The target is a thermonuclease from Aliiroseovarius: MDTNLVIYCGLTLLIFYTLAERIAPVPRVNEIDGCRLGYVYDGDTVELKCPDRKRTARLVGFDTPETKDPGCAAEKALGDRATARLRQIVDGASISFQHEGYDKFGRELVRMTADGRDVGDALISEGLAVRYDRGSRINWCKRLNG

The starting binder is an antibody Fv: VH: QVQLVQSGAEVKKPGSSVKVSCKASGYTSAVDFIHWVRQAPGQGLEWIGYIDVPPGDTEYNQKFKDKATITADESTNTAYMELSSLRSEDTAVYYCARYDEDGIYWGQGTLVTVSS VL: DIQMTQSPSTLSASVGDRVTITCSASSSVPLVHWYQQKPGKAPKLLIYTVSNLESGVPARFSGSGSGTEFTLTISSLQPDDFATYYCHQDYYTPQTFGQGTKVEVK

Folding the sequences together gives this model.
């Protein structure tokens, strides 16, 4: 019978638990599947940095205006704002990813949260994105120019 | 209509270096990965590495990490690959390739011949 | 590293033949691409992401597979199809190509 070993193991576990609570609440990099956020390319496209790969990821659940090949100046302007805002949202934030498959071009489809909030929800609430599930993208220029 | 235009063929002596350029034209996406691939005469394709522009990060196949240095000039939309300490077995066609949401695009290739 | 092994290395065929080329990965990959290459030319993308036909590629080309086994099929070989074919995985680093399959005139 080793009562001292049981007490020692219990105290050790308690120490780890309390340290984990103080450290874990806001991790800067998501390590769930070994991947972390890399570069933010635009409002719905980011880089995943993983131990075994670096991939472009499409953020699912929302659509942002185009910045590279916009249909109009208003679309580019809003797309640039969405990109800048996403960069702010993720700066210093606790990031997590949920993998949801691959698109036909082999990009990773992910849902991303920053400090526990879906970044798509944040961008939509600020008027920088629209909910998008599937089907045709909206015409941003028609929406923005009315 | 992405086009990748590479610099012309080079003939080099062993021990020297060469710098191959790859200029991208056409409308680029926000994601711009430039990869380098080689093909020795009569052989298959080997991936050398890539550069992500922006932000300028690189990654190399371990086989080539002491041979190749990949750089880019974002202002001219041009990637470069420098091969150092050339040896006869470095004779190959070197391709640049660009991966983006519109597809996978290859340069025309640059023949580097290393002979004494 | 993920080794991509093509079979066969060389294939003799006649116009009109059905041609099947296989690509085996040493461990599972989610996707592969297929290229055609003719002497003195850069590789040309045929099939991306297992089964998607690149724009301008004839419908006689198709791709299939998953996990560790992938195939490229030419349903009725045409004179323009005599070339070397490569499979490619670009999901894991380092990217790797199959050693190639030369399709030549019987």
């Amino acid at each position: 019978m080793d009562t001292n070993l049981v007490i020692y193991c219990g105290l050790t576990l308690l120490i780890f638990y309390t340290l984990a609570e103080r450290i874990a609440p806001v991790p800067r990099v998501n390590e769930i599947d070994g991947c972390r956020l890399g570069y933010v390319y635009d409002g719905d496209t980011v880089e995943l940095k993983c131990p075994d790969r670096k991939r472009t990821a499409r953020l699912v659940g929302f659509d942002t205006p185009e910045t590279k090949d916009p249909g109009c100046a208003a679309e580019k302007a809003l797309g640039d704002r969405a990109t800048a805002r996403l960069r702010q949202i993720v700066d210093g934030a606790s990031i997590s990813f949920q993998h949801e498959g691959y698109d036909k071009f082999g990009r990773e489809l992910v849902r991303m949260t920053a400090d526990g909030r879906d970044v798509g929800d944040a961008l939509i609430s600020e008027g920088l994105a629209v909910r998008y599930d599937r089907g045709s993208r909206i015409n941003w220029c028609k929406r923005l120019n009315g | 209509q992405v086009q990748l235009v590479q610099s012309g063929a080079e003939v080099k002596k062993p021990g020297s270096s060469v710098k191959v350029s790859c200029k991208a034209s056409g409308y680029t996406s926000a994601v711009d990965f430039i990869h380098w691939v080689r093909q020795a005469p009569g052989q298959g394709l080997e991936w050398i590495g890539y550069i992500d522009v922006p932000p300028g990060d690189t990654e190399y196949n371990q086989k080539f990490k002491d041979k190749a240095t990949i750089t880019a000039d974002e202002s001219t939309n041009t990637a470069y690959m420098e091969l150092s300490s050339l040896r006869s077995e470095d004779t190959a066609v070197y391709y640049c390739a660009r991966y983006d949401e519109d597809g996978i695009y290859w340069g025309q290739g640059t023949l580097v011949t290393v002979s004494s | 590293d993920i080794q991509m092994t093509q079979s066969p290395s060389t294939l003799s065929a006649s116009v009109g033949d059905r041609v099947t080329i296989t690509c085996s990965a040493s461990s599972s990959v989610p996707l592969v691409h297929w290229y055609q290459q003719k002497p003195g030319k850069a590789p040309k993308l045929l099939i991306y992401t297992v089964s998607n036909l690149e724009s301008g590629v004839p419908a006689r080309f198709s791709g299939s597979g998953s996990g560790t086994e992938f195939t490229l099929t030419i349903s009725s070989l045409q004179p323009d199809d005599f070339a070397t074919y490569y499979c490619h995985q670009d999901y894991y680093t380092p990217q790797t190509f199959g050693q190639g399959t030369k399709v030549e005139v019987k």

The site lies on the target's strands and neighbouring loops. It mixes aromatic residues (Y39, Y41, Y102, F105) with basic ones (including R53, K54, R55 and R107) and acidic ones (including D42, E47 and E108). Target residues carry no prefix, while binder residues take H: or L: for the heavy or light chain, each numbered sequentially. Every structure and outcome here is a computational prediction, and none has been measured. Each variant is built from, and compared with, the best design so far, called the baseline.

Can you tell me whether H:T58Q, L:Y48W and L:D90W together affect predicted binding?

Result: They seem to: predicted binding weakens greatly, and the baseline stays. In the baseline, L:D90 in CDR-L3 forms a salt bridge and a backbone hydrogen bond with R55, framework residue L:Y48 rests against K104 and F105, and H:T58 grazes K54. Tryptophan cannot replace that salt bridge, but the variant cannot be placed reliably on the target, and no single change can be blamed.

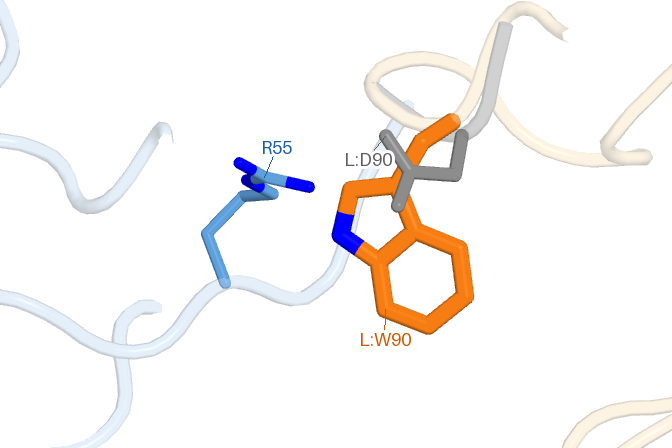
L:D90W near R55, laid onto the baseline pose, with the old side chain gray, the new one orange and target residues blue. Only one of the repeated predictions is pictured each time, with dashes for its possible hydrogen bonds; only those that persist from model to model count as bonds in the text.

Is the L:Y91A variant predicted to be a stronger binder?

Result: No, it is predicted to be far weaker, and we drop it. This CDR-L3 tyrosine hydrogen-bonds to R53, Y102 and E108, and lies against them and R55. With alanine, no dependable binding arrangement emerges, probably because a methyl group supplies neither the ring's broad surface nor its hydroxyl.

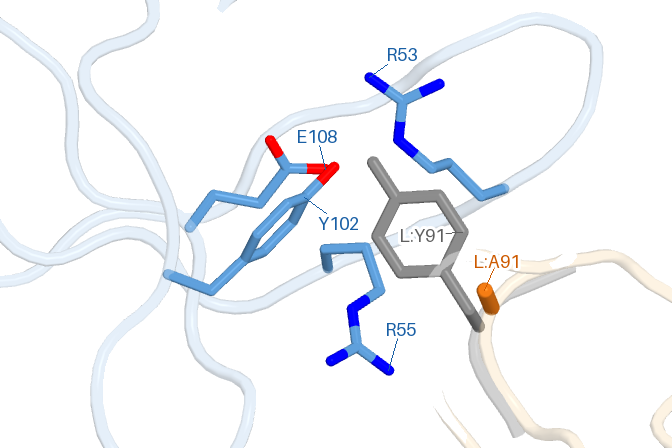
L:Y91A laid onto the baseline pose, with R53, R55, Y102 and E108.

Does H:Y27I sacrifice predicted binding strength?

Result: No, modelled strength is about the same, so the baseline stands. The CDR-H1 tyrosine lies against the loop residues K68 and D69, whereas isoleucine only brushes K68. Either that contact matters little or shifts elsewhere, such as a new hydrogen bond from H:E101 to T45, offset it.

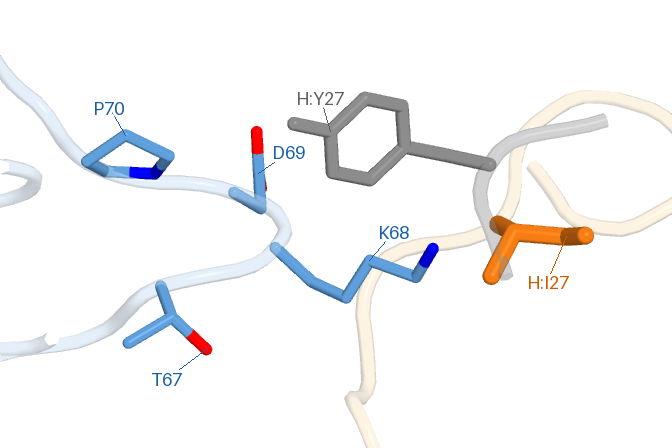
H:Y27I beside T67, K68, D69 and P70.

True or false: with L:L31F, the design is no longer predicted to bind as well as the baseline?

Result: False; it is predicted to bind better, and becomes the baseline. Leucine at this CDR-L1 position contacts G106. Phenylalanine keeps that contact and also reaches Y102, while L:T49 gains contact with F105. Pairing two aromatic rings plausibly improves the fit in this particular design.

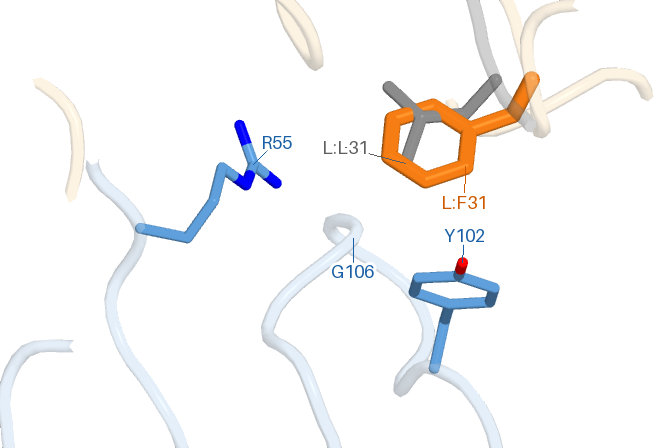
L:L31F with R55, Y102 and G106.

Following H:E59D, L:F31D and L:Y48W, how does the binder compare with the baseline?

Result: It is predicted to bind far worse, and is set aside. With no trustworthy model of the complex, we can only reason from the old contacts. L:F31D puts a charge where a ring covered Y102 and G106, L:Y48W adds bulk beside K104 and F105, and H:E59D shortens a residue that hardly reached K54. Both variants containing L:Y48W fare badly, but neither isolates it.

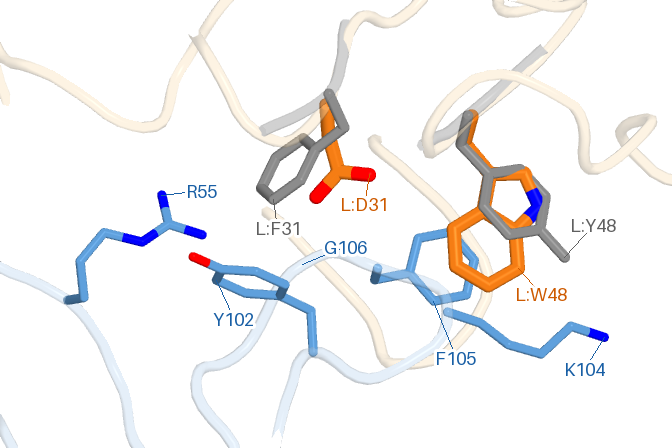
L:F31D and L:Y48W laid onto the baseline pose, with Y102, K104, F105 and G106.

Can you explain what H:P54A, H:P55S and L:Y48T do to binding?

Result: They enhance predicted binding, and all three carry forward. The smaller L:T48 keeps contact with F105 and trades the tyrosine's packing against K104 for a hydrogen bond to its backbone. In CDR-H2, H:A54 and H:S55 still meet Y39, and the alanine also reaches Y41. H:V31 and H:E101 gain contact with T45. The short hydroxyl side chain and the less constrained loop may both help, but their shares cannot be separated.

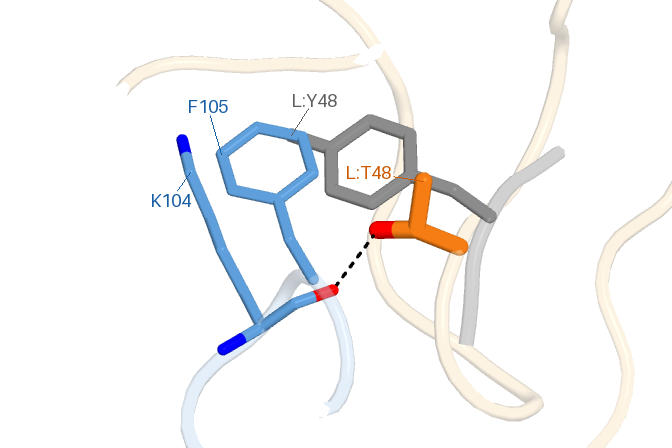
L:Y48T with K104 and F105.

Would you say that H:D32N, H:S55P and H:E101D affect how the binder binds?

Result: They seem to: predicted binding improves, giving a new baseline. In CDR-H3, H:E101 forms a salt bridge with R107 but sits near the acidic D42 and E66. The shorter aspartate keeps the bridge and avoids those neighbours, although hydrogen bonds to T45 and R107 go, as does the bridge from H:D57 to K49. Reduced repulsion is a plausible, unisolated explanation. Position H:32 has no stable target contact before or after, and the restored H:P55 meets Y39 as serine did.

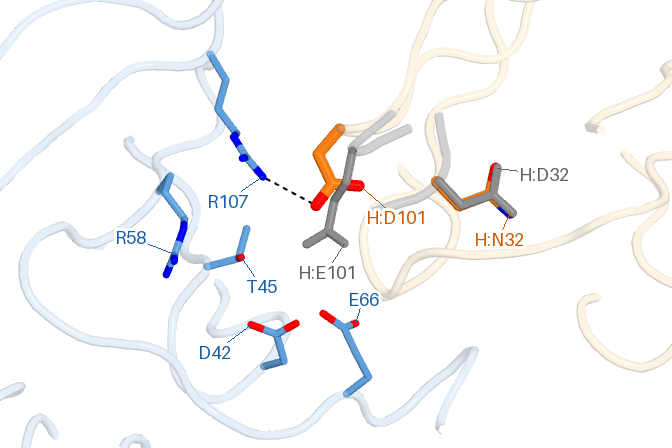
H:E101D and H:D32N with D42, T45, E66 and R107.

Is the variant with H:D52W, H:G103R and L:Y91A expected to be a stronger binder?

Result: No, it is computed to be much weaker, and is discarded. It removes the L:Y91 side chain again, along with the H:D52 carboxylate, at a position that hydrogen-bonds to Y41 and pairs with K54. It also puts a long, charged arginine where glycine just grazed F105. The new contacts cannot be modelled reliably, and L:Y91A alone was already very costly, so we learn little about the other changes.

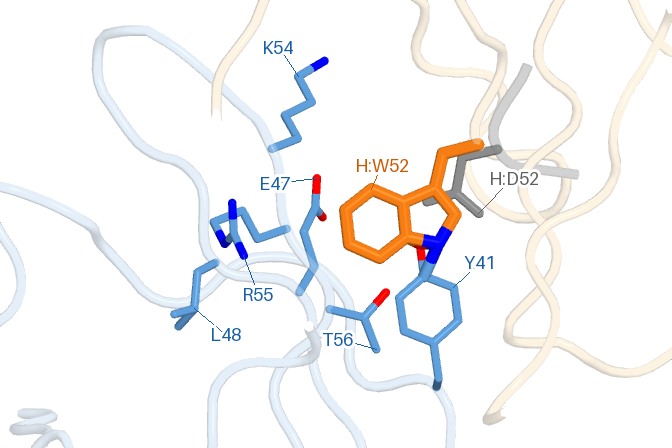
H:D52W with Y41, E47, K54, R55 and T56.

Do H:Y27G, H:A30Y and L:Y91R sacrifice predicted binding strength?

Result: Yes, a great deal of predicted strength is lost, and the baseline stays. L:R91 forms salt bridges with E31 and E108 and still hydrogen-bonds to Y102, but it brings positive charge close to R53 and R55, where the neutral ring used to lie. L:D90 also loses its backbone hydrogen bond to R55. Repulsion may outweigh the new bridges, though CDR-H1 changes too: H:Y30 contacts Y41 and K68 where alanine met Y41 and D42, and H:G27 only skims K68.

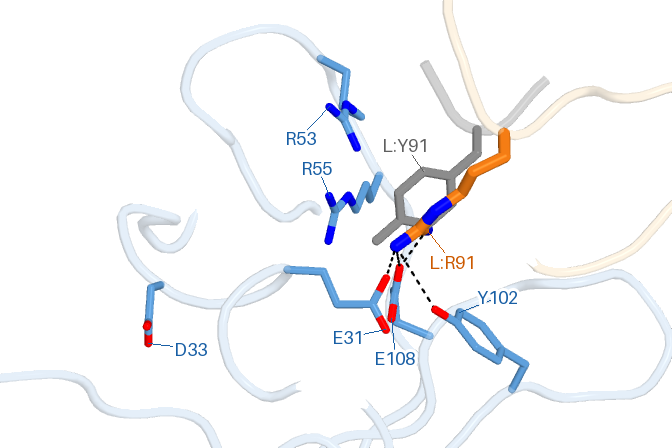
L:Y91R among E31, R53, R55, Y102 and E108.

True or false: with H:F33I, predicted binding falls short of the baseline?

Result: False; modelled binding is better, and the change is kept. In the baseline, this CDR-H1 phenylalanine lies against K54 and T56, while isoleucine touches only K54. H:D57 switches its salt bridge from K54 to K49, and H:A54 loses contact with Y41. The smaller side chain may let its neighbours settle differently, but the contacts do not clearly explain the gain.

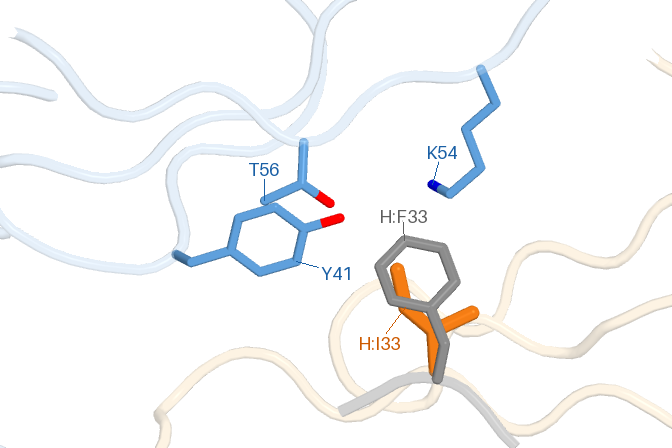
H:F33I with Y41, K54 and T56.

Following H:S29L, H:V31D and L:D90Y, how does binding compare with the baseline?

Result: It is predicted to be far worse, so none is kept. The binder shifts on the target. H:V31 sat against Y41 and T56, whereas aspartate merely brushes K68, and H:L29 loses the serine's faint contact with K68. L:Y90 exchanges the backbone hydrogen bond with R55 for bonds to R53 and the F105 backbone. H:T28 and H:A30 also lose their packing. A charge may suit the valine's niche poorly, or tyrosine may be too bulky at L:90.

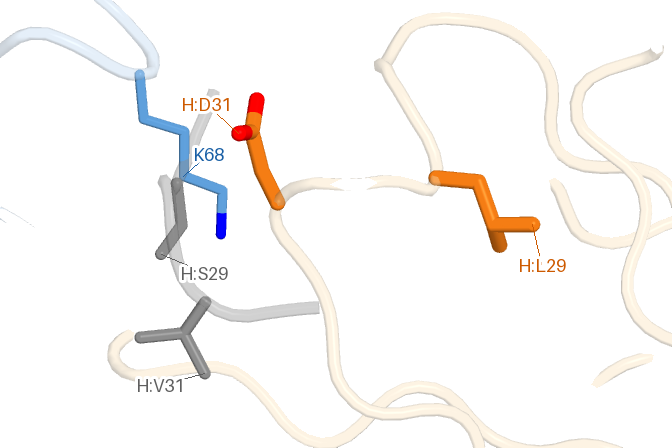
H:V31D and H:S29L near K68, with the old binder laid onto the new pose.

What does L:T48L do to binding?

Result: It leaves predicted binding essentially unchanged, and threonine stays. Leucine gives up the hydrogen bond to the K104 backbone but still lies against F105, which H:D102 now touches too. That bond therefore looks dispensable when a modest side chain maintains the packing.

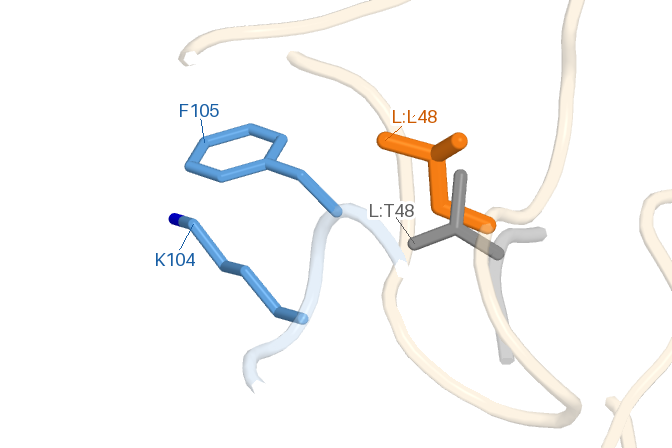
L:T48L with K104 and F105.

Can you tell me whether L:F31L affects binding?

Result: It doesn't appear to in the prediction, and phenylalanine stays. This reverses an earlier beneficial change, but leucine now reaches both Y102 and G106, and L:T49 gains hydrogen bonds to the backbones of D103 and G106. An aromatic ring is apparently not required here, and the value of a change can depend on the design around it.

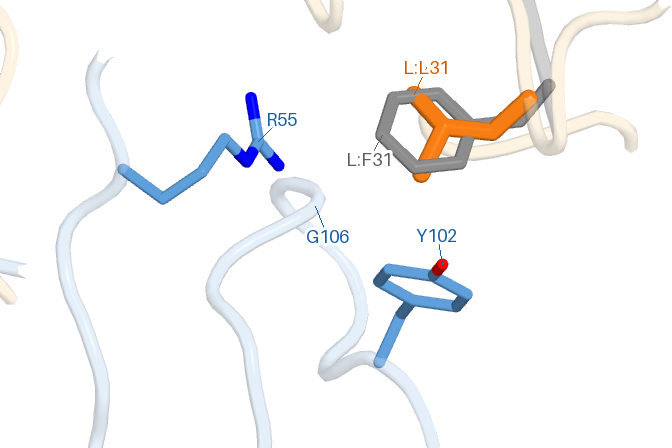
L:F31L with R55, Y102 and G106.

Is the H:Y27W variant predicted to be a stronger binder?

Result: No, it is expected to bind about as well, and is not adopted. Tyrosine rests against K68, while the larger tryptophan finds no lasting contact. As with isoleucine earlier, this suggests that the position contributes little.

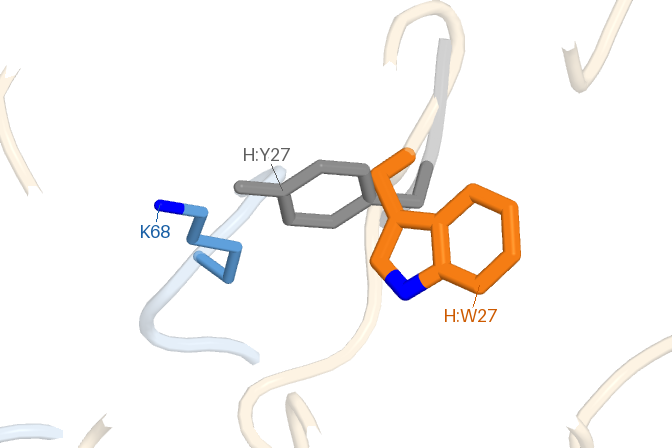
H:Y27W near K68.

Does H:T28G cost any predicted binding strength?

Result: No, computed strength is roughly preserved, and the baseline stands. Threonine contacts D69, whereas glycine only grazes K68 and D69. H:Y27 loses contact with K68, which gains a salt bridge with H:E74. Contacts with this target loop seem easy to exchange.

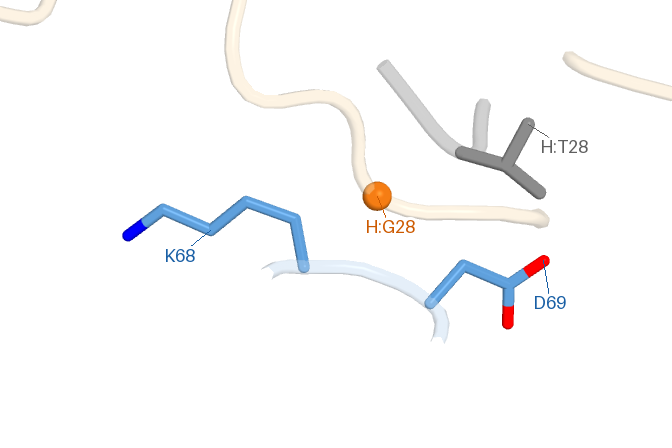
H:T28G with K68 and D69.

True or false: with H:S29A, L:F31Y and L:N52R, the design is no longer expected to bind as well as the baseline?

Result: False; it is predicted to bind about as well, and the baseline is retained. L:Y31 still covers Y102 and G106 and adds a hydrogen bond to R55, but L:Y91 loses its bond to E108, so the two may cancel. L:R52 lies against K104 as asparagine did, and H:A29, like serine, scarcely meets K68.

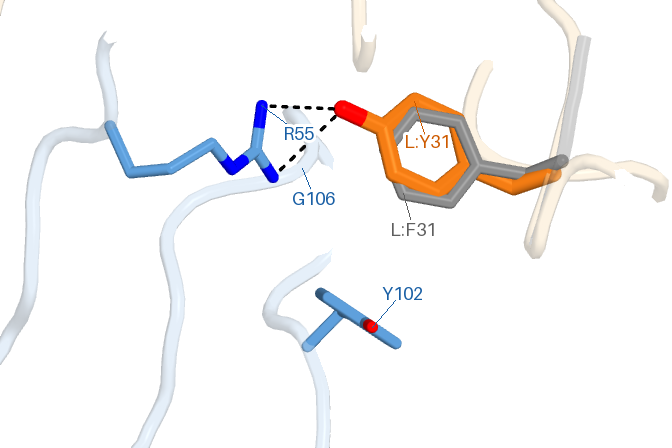
L:F31Y with R55, Y102 and G106.

Following H:I33L, H:Y50Q and H:D52W, how does the binder compare with the baseline?

Result: It is predicted to bind worse, and is dropped. All three original residues lie against K54, and H:D52 also forms a salt bridge with it and a hydrogen bond with Y41. Afterwards, H:L33 just brushes T56 and H:Q50 bonds to the K54 backbone. H:W52 spreads over Y41, E47, R55 and T56 and hydrogen-bonds to E47. Although H:D57 and H:T58 pick up polar contacts with K54, losing the snug fit around that lysine may cost more than the new contacts return.

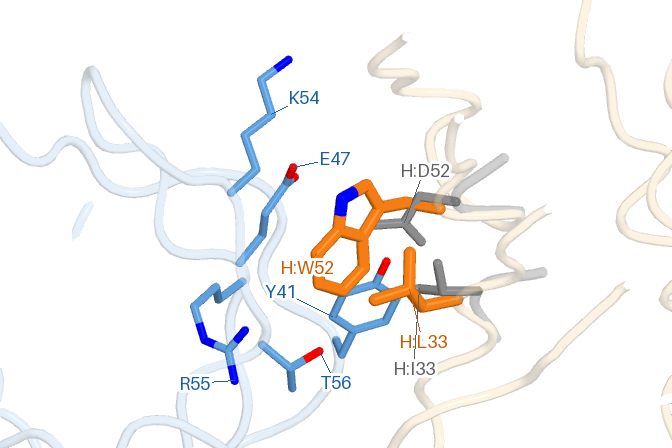
H:D52W and H:I33L with Y41, E47, K54, R55 and T56.

The best design overall is the baseline established by H:F33I, and it is predicted to bind far better than the start. It carries H:D32N, H:F33I, H:P54A, H:E101D, L:L31F and L:Y48T.

Its sequence is: VH: QVQLVQSGAEVKKPGSSVKVSCKASGYTSAVNIIHWVRQAPGQGLEWIGYIDVAPGDTEYNQKFKDKATITADESTNTAYMELSSLRSEDTAVYYCARYDDDGIYWGQGTLVTVSS VL: DIQMTQSPSTLSASVGDRVTITCSASSSVPFVHWYQQKPGKAPKLLITTVSNLESGVPARFSGSGSGTEFTLTISSLQPDDFATYYCHQDYYTPQTFGQGTKVEVK

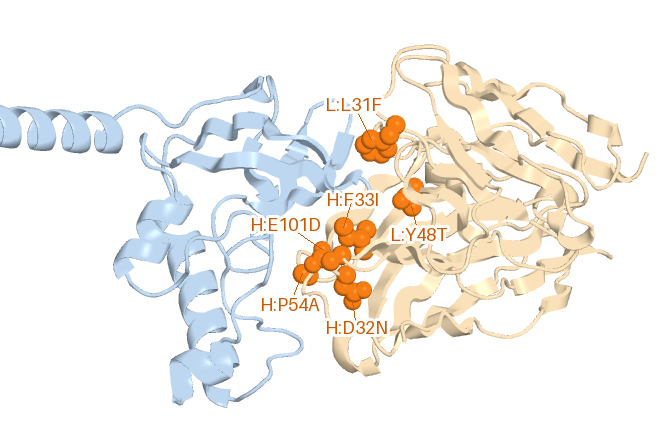
The final complex, with the target pale blue, the binder pale orange and the side chains that differ from the start as orange spheres.

What, then, does this target want from a binder? On the light chain, the predictions most clearly favor tyrosine at L:91, a neutral ring that can lie against R53 and R55 while hydrogen-bonding to Y102 and E108. They favor a hydrophobic or aromatic residue at L:31 over Y102 and G106, and threonine or leucine at L:48 against F105. They also support keeping L:D90, with its backbone bond to R55.

On the heavy chain, the predictions favor isoleucine at H:33, which joins H:Y50 and H:D52 around K54. Grouped changes point to small nonpolar residues at H:30, H:31 and H:54 along Y39 and Y41, and to a short acid at H:101 that reaches R107 while staying clear of D42 and E66. Positions H:27 and H:28 appear tolerant.

Above all, the predictions favor leaving the ring at L:91 in place. Less certainly, because these changes came in groups, they argue against arginine there, aspartate at H:31 or L:31, bulky aromatics at L:90, and tryptophan at H:52 or L:48.